Nanobody edits against the tail terminator

Target, the tail terminator: MKPPDLHTLVAHHLAELLGVPVVSTRPEGETAPSKFVRIISTGGAGRYGRVFQGIQLTISSYAGSAATARDLAMQVDEAMNGLPVSPLPVSKVTGNTPSDDPDPQTDQARYSATYQLTTLIS

Starting nanobody, numbered sequentially along the chain: QVQLQESGGGLVQAGGSLRLSCAASGQTSSIKDMGWFRQAPGKEREFVALISWDIGTTYYADSVQGRFTISRDNAETTVYLQMNSLKPEDTAVYYCAASDAYLGRDGSWINYWGQGTQVTVSS

Predicted complex (target, then binder):
């Protein structure tokens, strides 16, 4: 039995909980949402011992204004810190406070944070 | 460039069953979620069911919970909607939908739509 991909589980969890699209690639085009979360795997400790895996996710919250992006980022932060008591197989989460991080290519308002997650490998 | 083709719609008596199929073709590797929406005459298109392609997690609208089952074919980019205990209020055009984003139960951003298949439930 293979463990589930934690990136995918977290992405789906955030989409369900927050009701916004969660993407790896920034949406483009006329119908692209103005409010969404981007999630990227940016490394992590990898396997730790024989039973733990560490993964790092960088999460950016986009919205139509800096204030709205911050509000979304705070909801993401609450959801991420709630993962250990959620149904997902995450035992520990640490991360930094979301910070103002406008997208330099599009000028879209954006707040970002990086989270380290630990899961139990069966 | 993803194309979605529905099949399986039709006329059925109340209490009956239908199974809808949706085949995806083209650049399907980008798809994260697939699902079904429906639109009854004079109403807005509404969410019916969604499945996460990578992990198989399913979501349903409250109105169909327990009666409809969404599933996927592991070997093909095809989703199915098994509709049981059909009611006249299930009458609608059913649309296959796919997204390059992970979506909650609301399906807030759909990149690709099928052309729709009519489901008519008579009493």
């Amino acid at each position: 039995m293979k463990p589930p991909d934690l990136h995918t589980l977290v992405a789906h969890h955030l989409a369900e909980l927050l009701g916004v699209p969660v993407v790896s690639t920034r949406p483009e085009g006329e119908t692209a949402p103005s409010k969404f979360v981007r999630i990227i795997s940016t490394g992590g400790a990898g396997r730790y011992g024989r039973v733990f895996q560490g993964i790092q996710l960088t999460i950016s919250s986009y919205a139509g204004s800096a204030a709205t992006a911050r509000d979304l980022a705070m909801q993401v932060d609450e959801a991420m810190n709630g993962l250990p008591v959620s149904p997902l197989p995450v035992s520990k989460v640490t991360g930094n406070t979301p910070s103002d991080d406008p997208d330099p290519q599009t000028d879209q308002a954006r707040y970002s944070a990086t989270y380290q997650l630990t899961t139990l490998i069966s | 460039q993803v194309q979605l083709q529905e099949s399986g719609g039709g006329l059925v008596q109340a209490g009956g069953s239908l199974r809808l199929s949706c085949a995806a073709s083209g650049q399907t590797s980008s798809i994260k979620d697939m699902g079904w929406f429906r639109q009854a005459p004079g109403k807005e298109r509404e969410f019916v069911a969604l499945i996460s392609w990578d992990i198989g997690t399913t979501y349903y609208a409250d109105s169909v919970q327990g009666r409809f089952t969404i599933s996927r074919d592991n070997a093909e980019t095809t989703v199915y909607l098994q509709m049981n205990s059909l009611k006249p209020e299930d009458t609608a055009v059913y649309y296959c939908a796919a997204s390059d984003a992970y979506l909650g139960r609301d399906g807030s951003w759909i990149n690709y739509w099928g052309q729709g298949t009519q489901v008519t439930v008579s009493s």

All structures and binding effects described here are computed predictions, and nothing has been measured.

1. What does I55F/S108G/W109F do to the starting nanobody? It is predicted to destabilize the complex. Originally, Ile55 in CDR2 rests against Thr8 and Leu9 of a target helix. In CDR3, Ser108 grazes target Gly19 and Pro21, while Trp109 lies against the target's loop prolines Pro21, Pro27 and Pro33. The mutant cannot be placed reliably on the target, so its contacts are unknown, and no single edit can be blamed. The starting design remains the current lead.

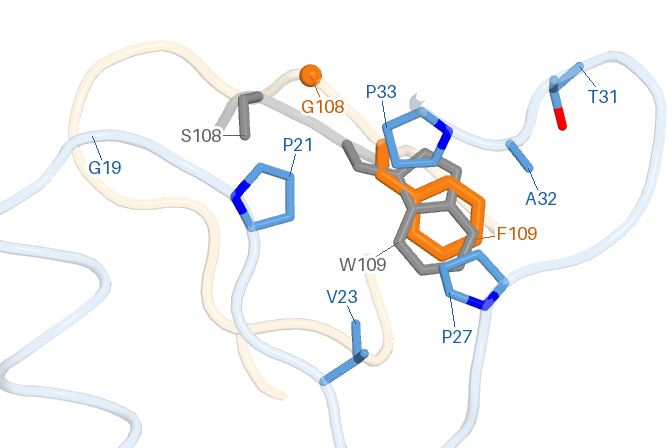
W109F and S108G near target Gly19, Pro21, Pro27 and Pro33, with old side chains in gray, new ones in orange and target residues in blue. Here and below, any dashes link polar atoms that lie close in one sampled model; the discussion ignores those that don't recur across predictions.

2. How does S52T in CDR2 fare? Predicted affinity falls. Binder Ser52 makes only light contact with target His12. Threonine keeps the hydroxyl and adds a methyl branch, which may be awkward here, but with no dependable model of the mutant complex the cause stays open.

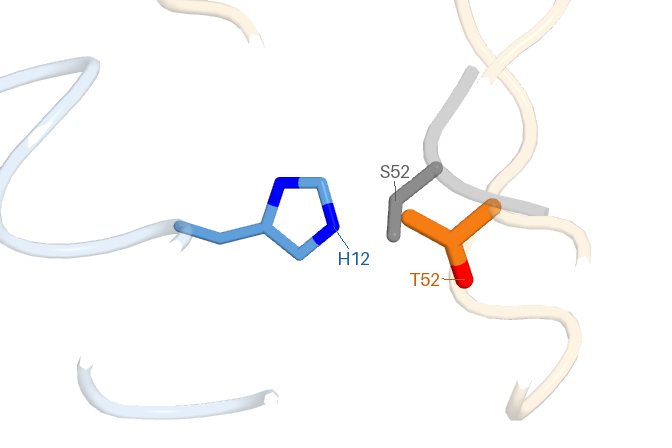
S52T beside target His12.

3. What follows from I55L/D106N/S108G? Predicted affinity is essentially unchanged, and the edits are not kept. Binder Leu55 meets target Thr8 and His12, where isoleucine meets Thr8 and Leu9. In CDR3, Asn106 begins to brush target Gly19, Gly108 gives up serine's faint contacts, and Tyr102 gains contact with target His12. The edits may each matter little, or their effects may cancel.

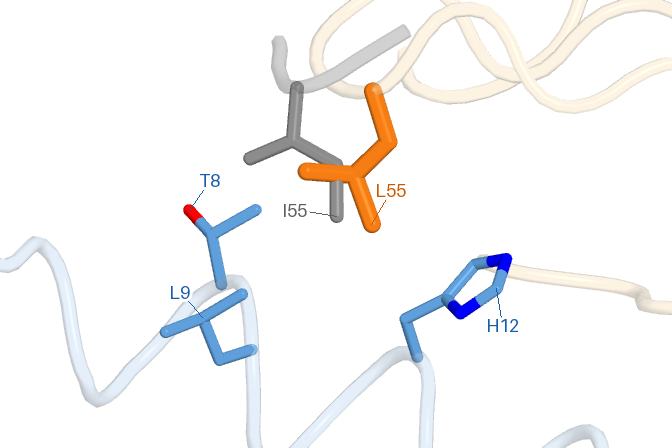
I55L with target Thr8, Leu9 and His12.

4. What is the effect of A101L in CDR3? This mutant is predicted to bind much more weakly. Binder Ala101 sits against target Pro21, and with leucine no trustworthy bound arrangement emerges. A likely reading is that a methyl group fills the available space, so extra hydrophobic bulk gets in the way.

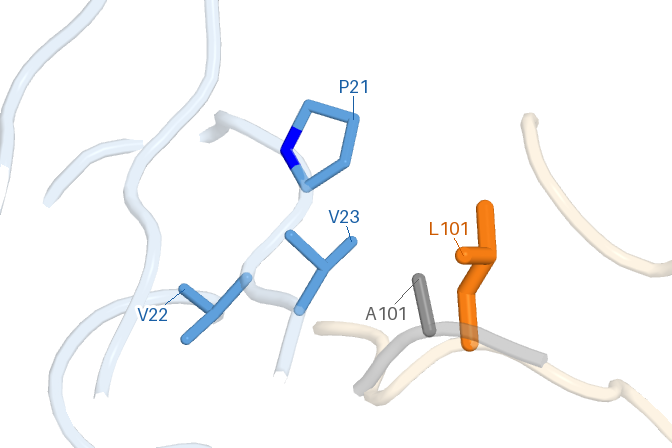
A101L beside target Pro21, Val22 and Val23.

5. How does W109S compare with the current lead? Its predicted affinity is lower. Binder Trp109 offers a broad aromatic face to target Pro21, Pro27 and Pro33, and proline rings stack well on such surfaces. Small, polar serine probably cannot cover this patch, although the mutant's placement is too uncertain to show it.

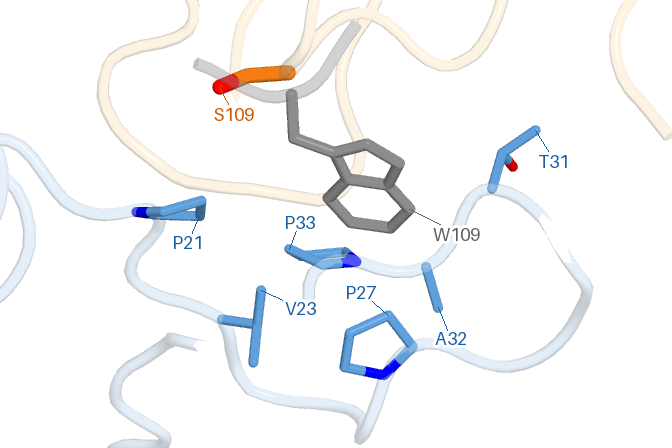
W109S among target Pro21, Val23, Pro27 and Pro33.

6. What about W109M at the same position? The edit is predicted to destabilize the complex, and again the bound structure is unresolved. Methionine is hydrophobic but flexible and has no ring. Together with the serine result, this suggests that the target's prolines prefer an aromatic partner.

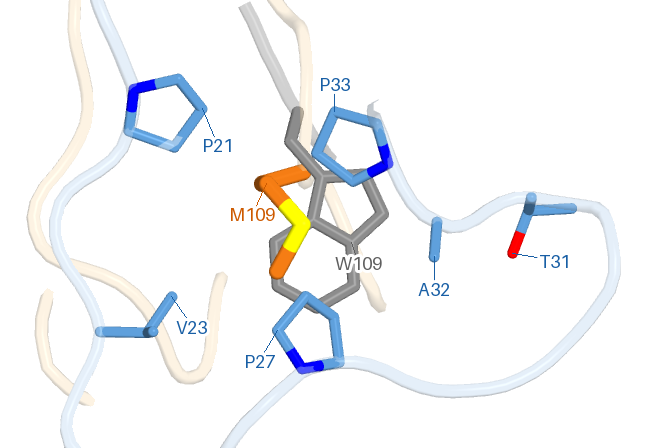
W109M among target Pro21, Val23, Pro27 and Pro33.

7. What happens with L103F in CDR3? Predicted affinity stays about level, so the current lead stands. Binder Leu103 leans on target Pro21, whereas Phe103 only skims target His12 and Ala15 as the nanobody shifts position. Binder Asp33 and Leu50 gain contact with target His12, and binder Tyr59 with target Leu9. In exchange, binder Ile55 leaves target Leu9, binder Thr57 leaves His12, and Tyr59 loses its hydrogen bond to target Glu16. The gains and losses appear to balance.

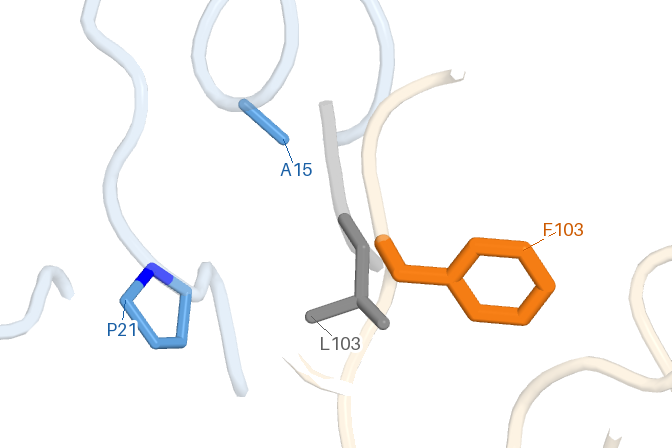
L103F with target Ala15 and Pro21.

8. What does D106N do on its own? Predicted affinity rises, and this mutant becomes the current lead. Binder Asp106 has no lasting partner on the target, while Asn106 lightly meets Gly19. Binder Arg105 gains a backbone hydrogen bond with target Glu16, and binder Tyr102 reaches target His12. Against that, binder Thr57 leaves His12, binder Tyr59 loses its hydrogen bonds to His12 and Glu16, and binder Asp54 approaches the similarly charged target Asp5. Removing a negative charge may ease CDR3's approach to Glu16, a benefit that the accompanying edits perhaps offset in mutant 3.

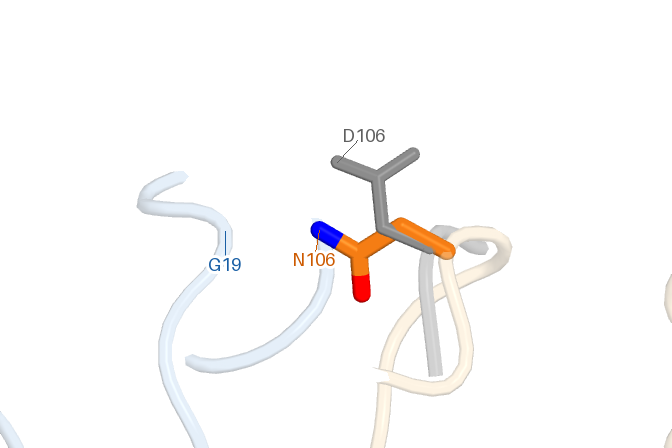
D106N beside target Gly19.

9. How does the complex respond to Y59E in CDR2? The nanobody is predicted to bind more weakly. Its Tyr59 lies at the edge of contact with target His12 and Glu16, and Glu59 engages neither. Binder Ser52 also loses His12, although binder Asp33 gains it and binder Tyr102 picks up target Val23 and Ser24. A carboxylate is plausibly a poor replacement for a neutral ring near the acidic Glu16.

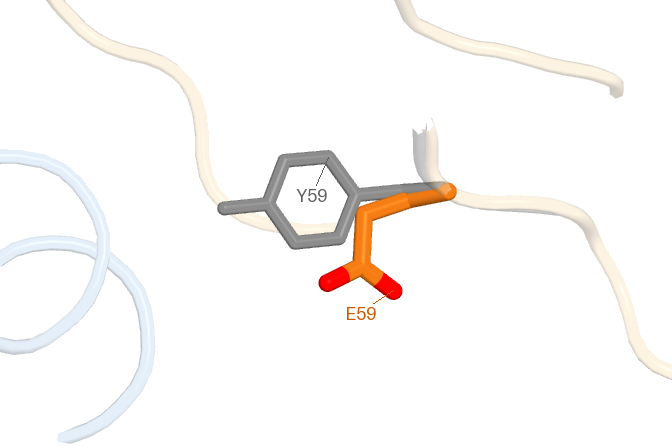
Y59E with the old binder laid onto the new pose and no target residue close enough to draw.

10. What comes of D54E/R105K/W109Y? The combination is predicted to stabilize the complex and is carried forward. Binder Asp54 sits near the negative charge of target Asp5, whereas the longer Glu54 reaches target Thr8 and hydrogen-bonds to it. Binder Lys105 gives up arginine's salt bridge and backbone hydrogen bond with target Glu16, while Tyr109 keeps an aromatic ring on the target's prolines. Binder Tyr59 regains its hydrogen bonds to target His12 and Glu16, binder Ile55 meets target Pro4, and binder Ser52 eases away from His12. Glutamate's extra reach is an attractive explanation, but none of these edits is tested alone.

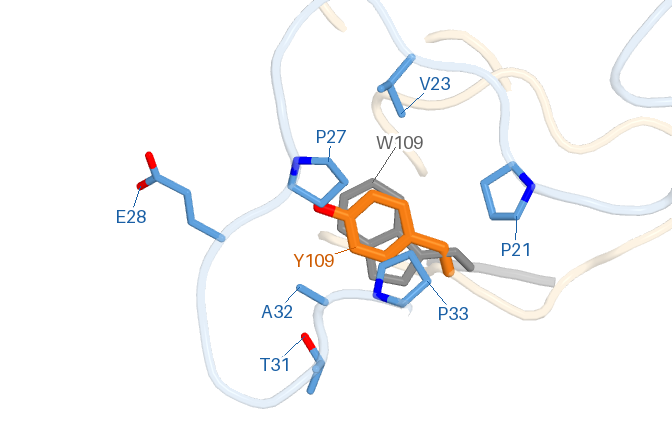
W109Y among target Pro21, Val23, Pro27 and Pro33.

11. How does A101I affect the current lead? Predicted affinity falls sharply. Binder Ala101 now just grazes target Pro21, Val22 and Val23, and the isoleucine mutant has no reliable placement. As with leucine, crowding is the likely cause: light contact need not mean that there is room to grow.

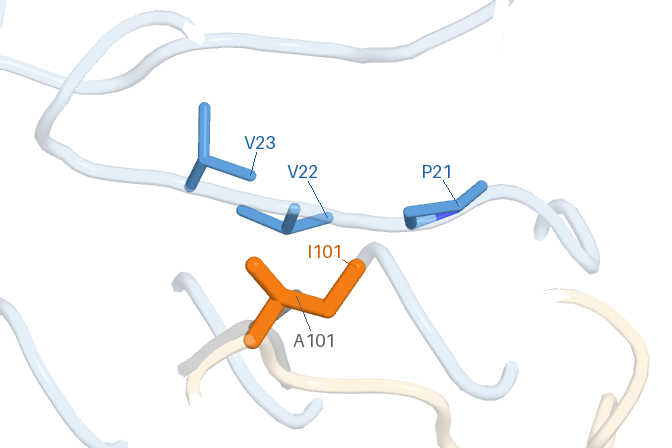
A101I beside target Pro21, Val22 and Val23.

12. What is the result of S52T/I55P/K105R? Predicted affinity is lower. Binder Ile55 contacts target Pro4, Thr8 and His12, but Pro55 retains only a glancing contact with His12. Neighboring Glu54 loses Thr8 and ends up near target Asp5, and binder Tyr59 loses its hydrogen bond to His12. Binder Thr52 does settle against His12, and binder Arg105 restores the salt bridge to target Glu16. Proline may distort CDR2, though S52T is also unfavorable alone, so the blame cannot be assigned.

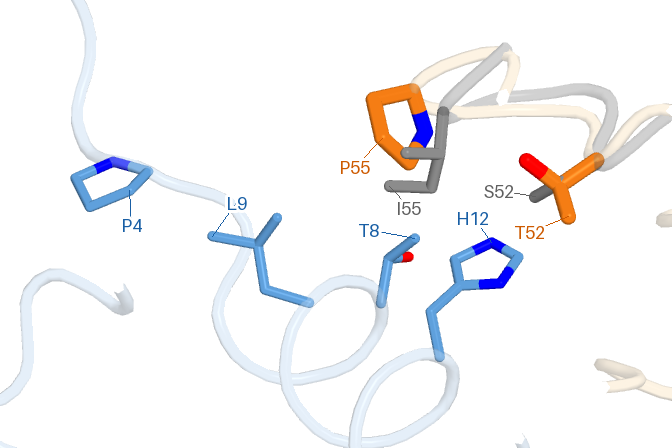
I55P and S52T with target Pro4, Thr8, Leu9 and His12.

13. What does G104D in CDR3 bring? It is predicted to destabilize the complex greatly. Binder Gly104 brushes target Ala15 and Glu16, while Asp104 lies against target Gly19. Binder Leu103 loses target Pro21, and hydrogen bonds disappear between binder Asn106 and the Gly19 backbone and between binder Tyr59 and target His12. Added bulk, lost backbone freedom and a negative charge near Glu16 could all contribute.

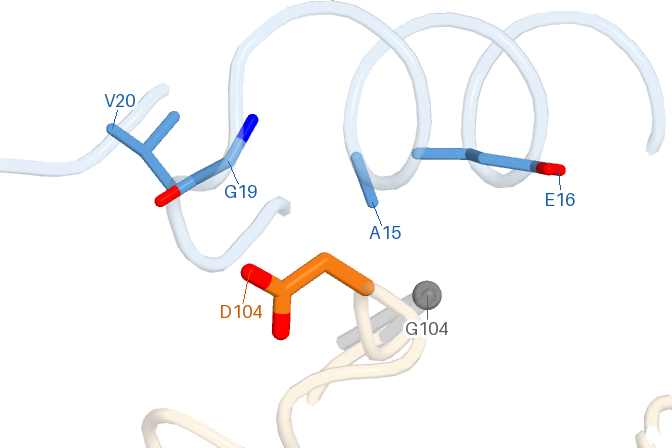
G104D with target Ala15, Glu16, Gly19 and Val20.

14. Where does S52Q/T57H/Y109M leave the design? Its predicted affinity is far lower. Binder Gln52 meets target His12 more fully than serine does and hydrogen-bonds to target Glu16, while binder His57 trades threonine's His12 contact for a hydrogen bond to Glu16. Binder Met109 keeps the proline contacts and adds target Val23, but binder Asn106 loses its bond to the target Gly19 backbone. These contacts do not explain so large a drop. Losing the ring at 109 may contribute, as mutant 6 suggests.

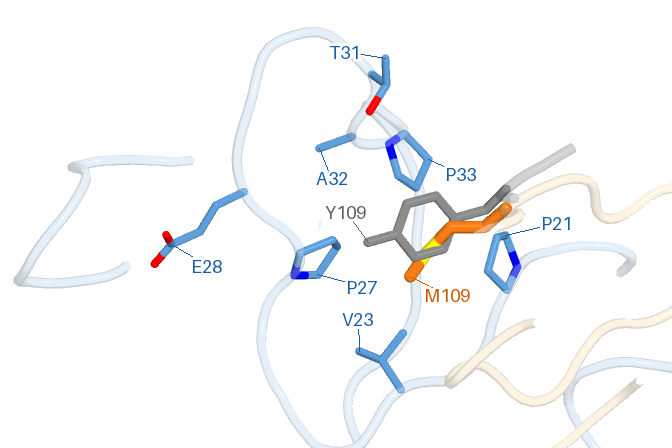
Y109M among target Pro21, Val23, Pro27 and Pro33.

15. What is the effect of D33A in CDR1? The mutant is predicted to bind more tightly and becomes the current lead. Neither Asp33 nor Ala33 consistently touches the target. Binder Ile55 even loses target Pro4, and binder Asn106 its hydrogen bond to target Gly19, so the contacts do not account for the gain. Shedding a negative charge near a site that carries Asp5 and Glu16 is one possible reason.

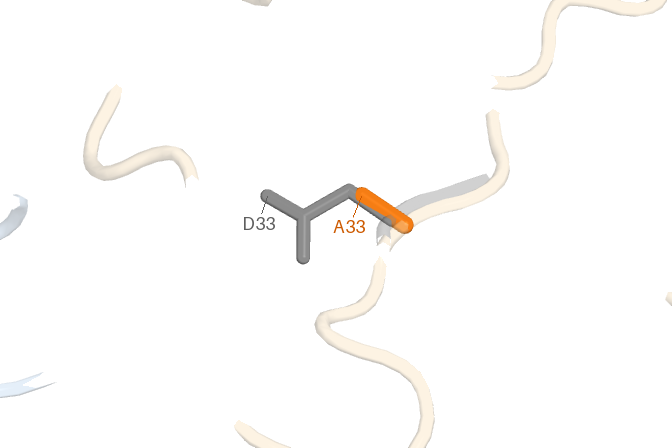
D33A, with no target residue close enough to draw.

16. How does Y59R fare? Predicted affinity falls. Binder Tyr59 hydrogen-bonds to target His12 and Glu16 and rests against the latter. Arg59 replaces this with a salt bridge to Glu16, while binder Ile55 regains target Pro4. With both glutamate and arginine unfavorable at 59, tyrosine's shape and hydroxyl seem to matter more than charge.

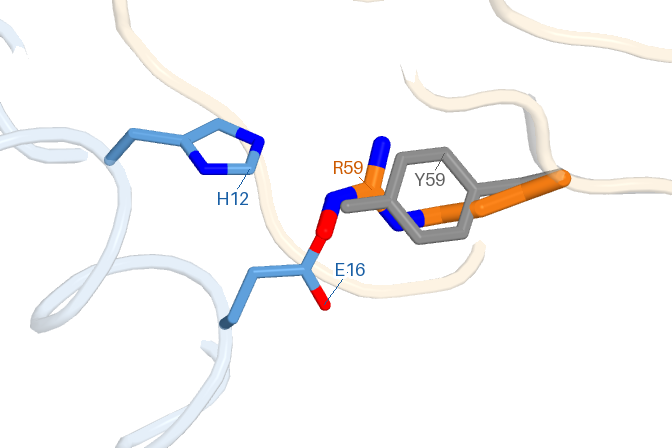
Y59R with target His12 and Glu16.

17. What happens with Y102N/G104A/S108N in CDR3? This mutant is predicted to bind far more weakly. Binder Tyr102 spans target Thr8, Ala11, His12 and Val22 and hydrogen-bonds to Thr8. Asn102 keeps only the Ala11 contact and the backbone-to-backbone hydrogen bond with Val22, and binder Glu54 also loses its bond to Thr8. The other edits firm up faint contacts: Ala104 presses on target Glu16, while Asn108 meets target Pro21 and bonds to the Gly19 backbone. Binder Ile55 also reaches target Pro4. Losing the tyrosine ring is the likeliest cause, though no mutant isolates it.

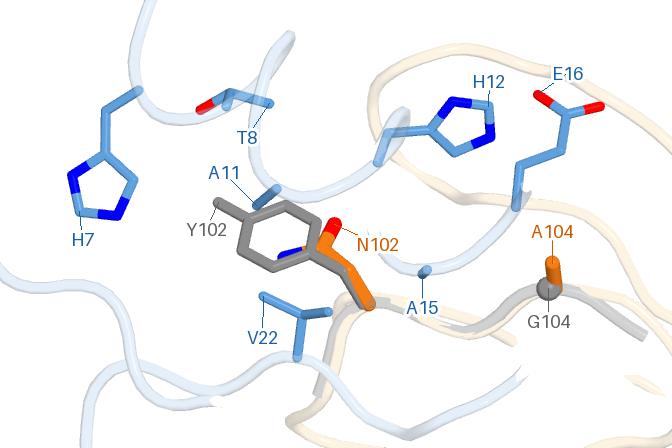
Y102N and G104A with target Thr8, Ala11, His12, Glu16 and Val22.

The best design overall is mutant 15, which carries D33A/D54E/R105K/D106N/W109Y. Its predicted affinity is far higher than that of the starting nanobody, and its interface is modelled with moderate confidence.

Final nanobody: QVQLQESGGGLVQAGGSLRLSCAASGQTSSIKAMGWFRQAPGKEREFVALISWEIGTTYYADSVQGRFTISRDNAETTVYLQMNSLKPEDTAVYYCAASDAYLGKNGSYINYWGQGTQVTVSS

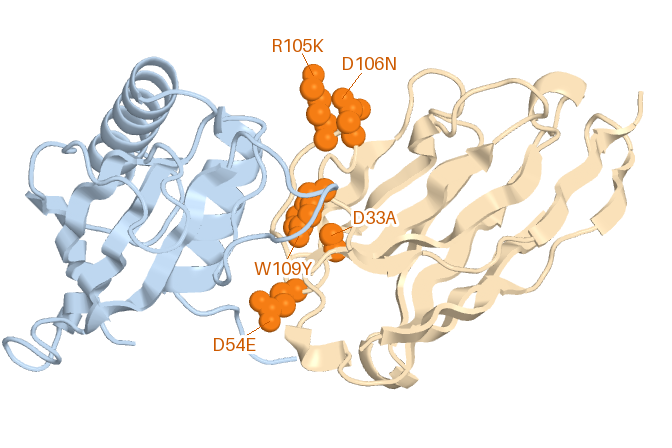
The whole final complex, with the target in pale blue, the binder in pale orange and side chains that differ from the start as orange spheres.

The predictions favor a binder that engages both the target helix around Thr8 to Glu16 and the proline-rich loop beyond it. Binder Tyr102 links the two, with its side chain on the helix and its backbone bonded to target Val22. On the loop side, they favor an aromatic residue at binder position 109, tryptophan or tyrosine, against target Pro21, Pro27 and Pro33, supported by a hydrophobic side chain at 103.

Along the helix, the favored design has binder Glu54 hydrogen-bonded to target Thr8, an aliphatic side chain at 55 over target Thr8, Leu9 and His12, and binder Thr57 against His12. Binder Tyr59 bonds to both His12 and Glu16 of the target, and framework Asn74 adds a contact with target Met1. Neutral residues are preferred to aspartate at binder positions 33 and 106, even though they make little direct contact.

The predictions argue against bulky replacements for binder Ala101, aspartate in place of Gly104, threonine at 52, either charge at 59, and serine or methionine at 109. Shrinking Tyr102 and putting proline at 55 also look risky, though both appear only alongside other edits. A new hydrogen bond or salt bridge to target Glu16 is not enough by itself to raise predicted affinity, so each added contact should be weighed against the packing it replaces.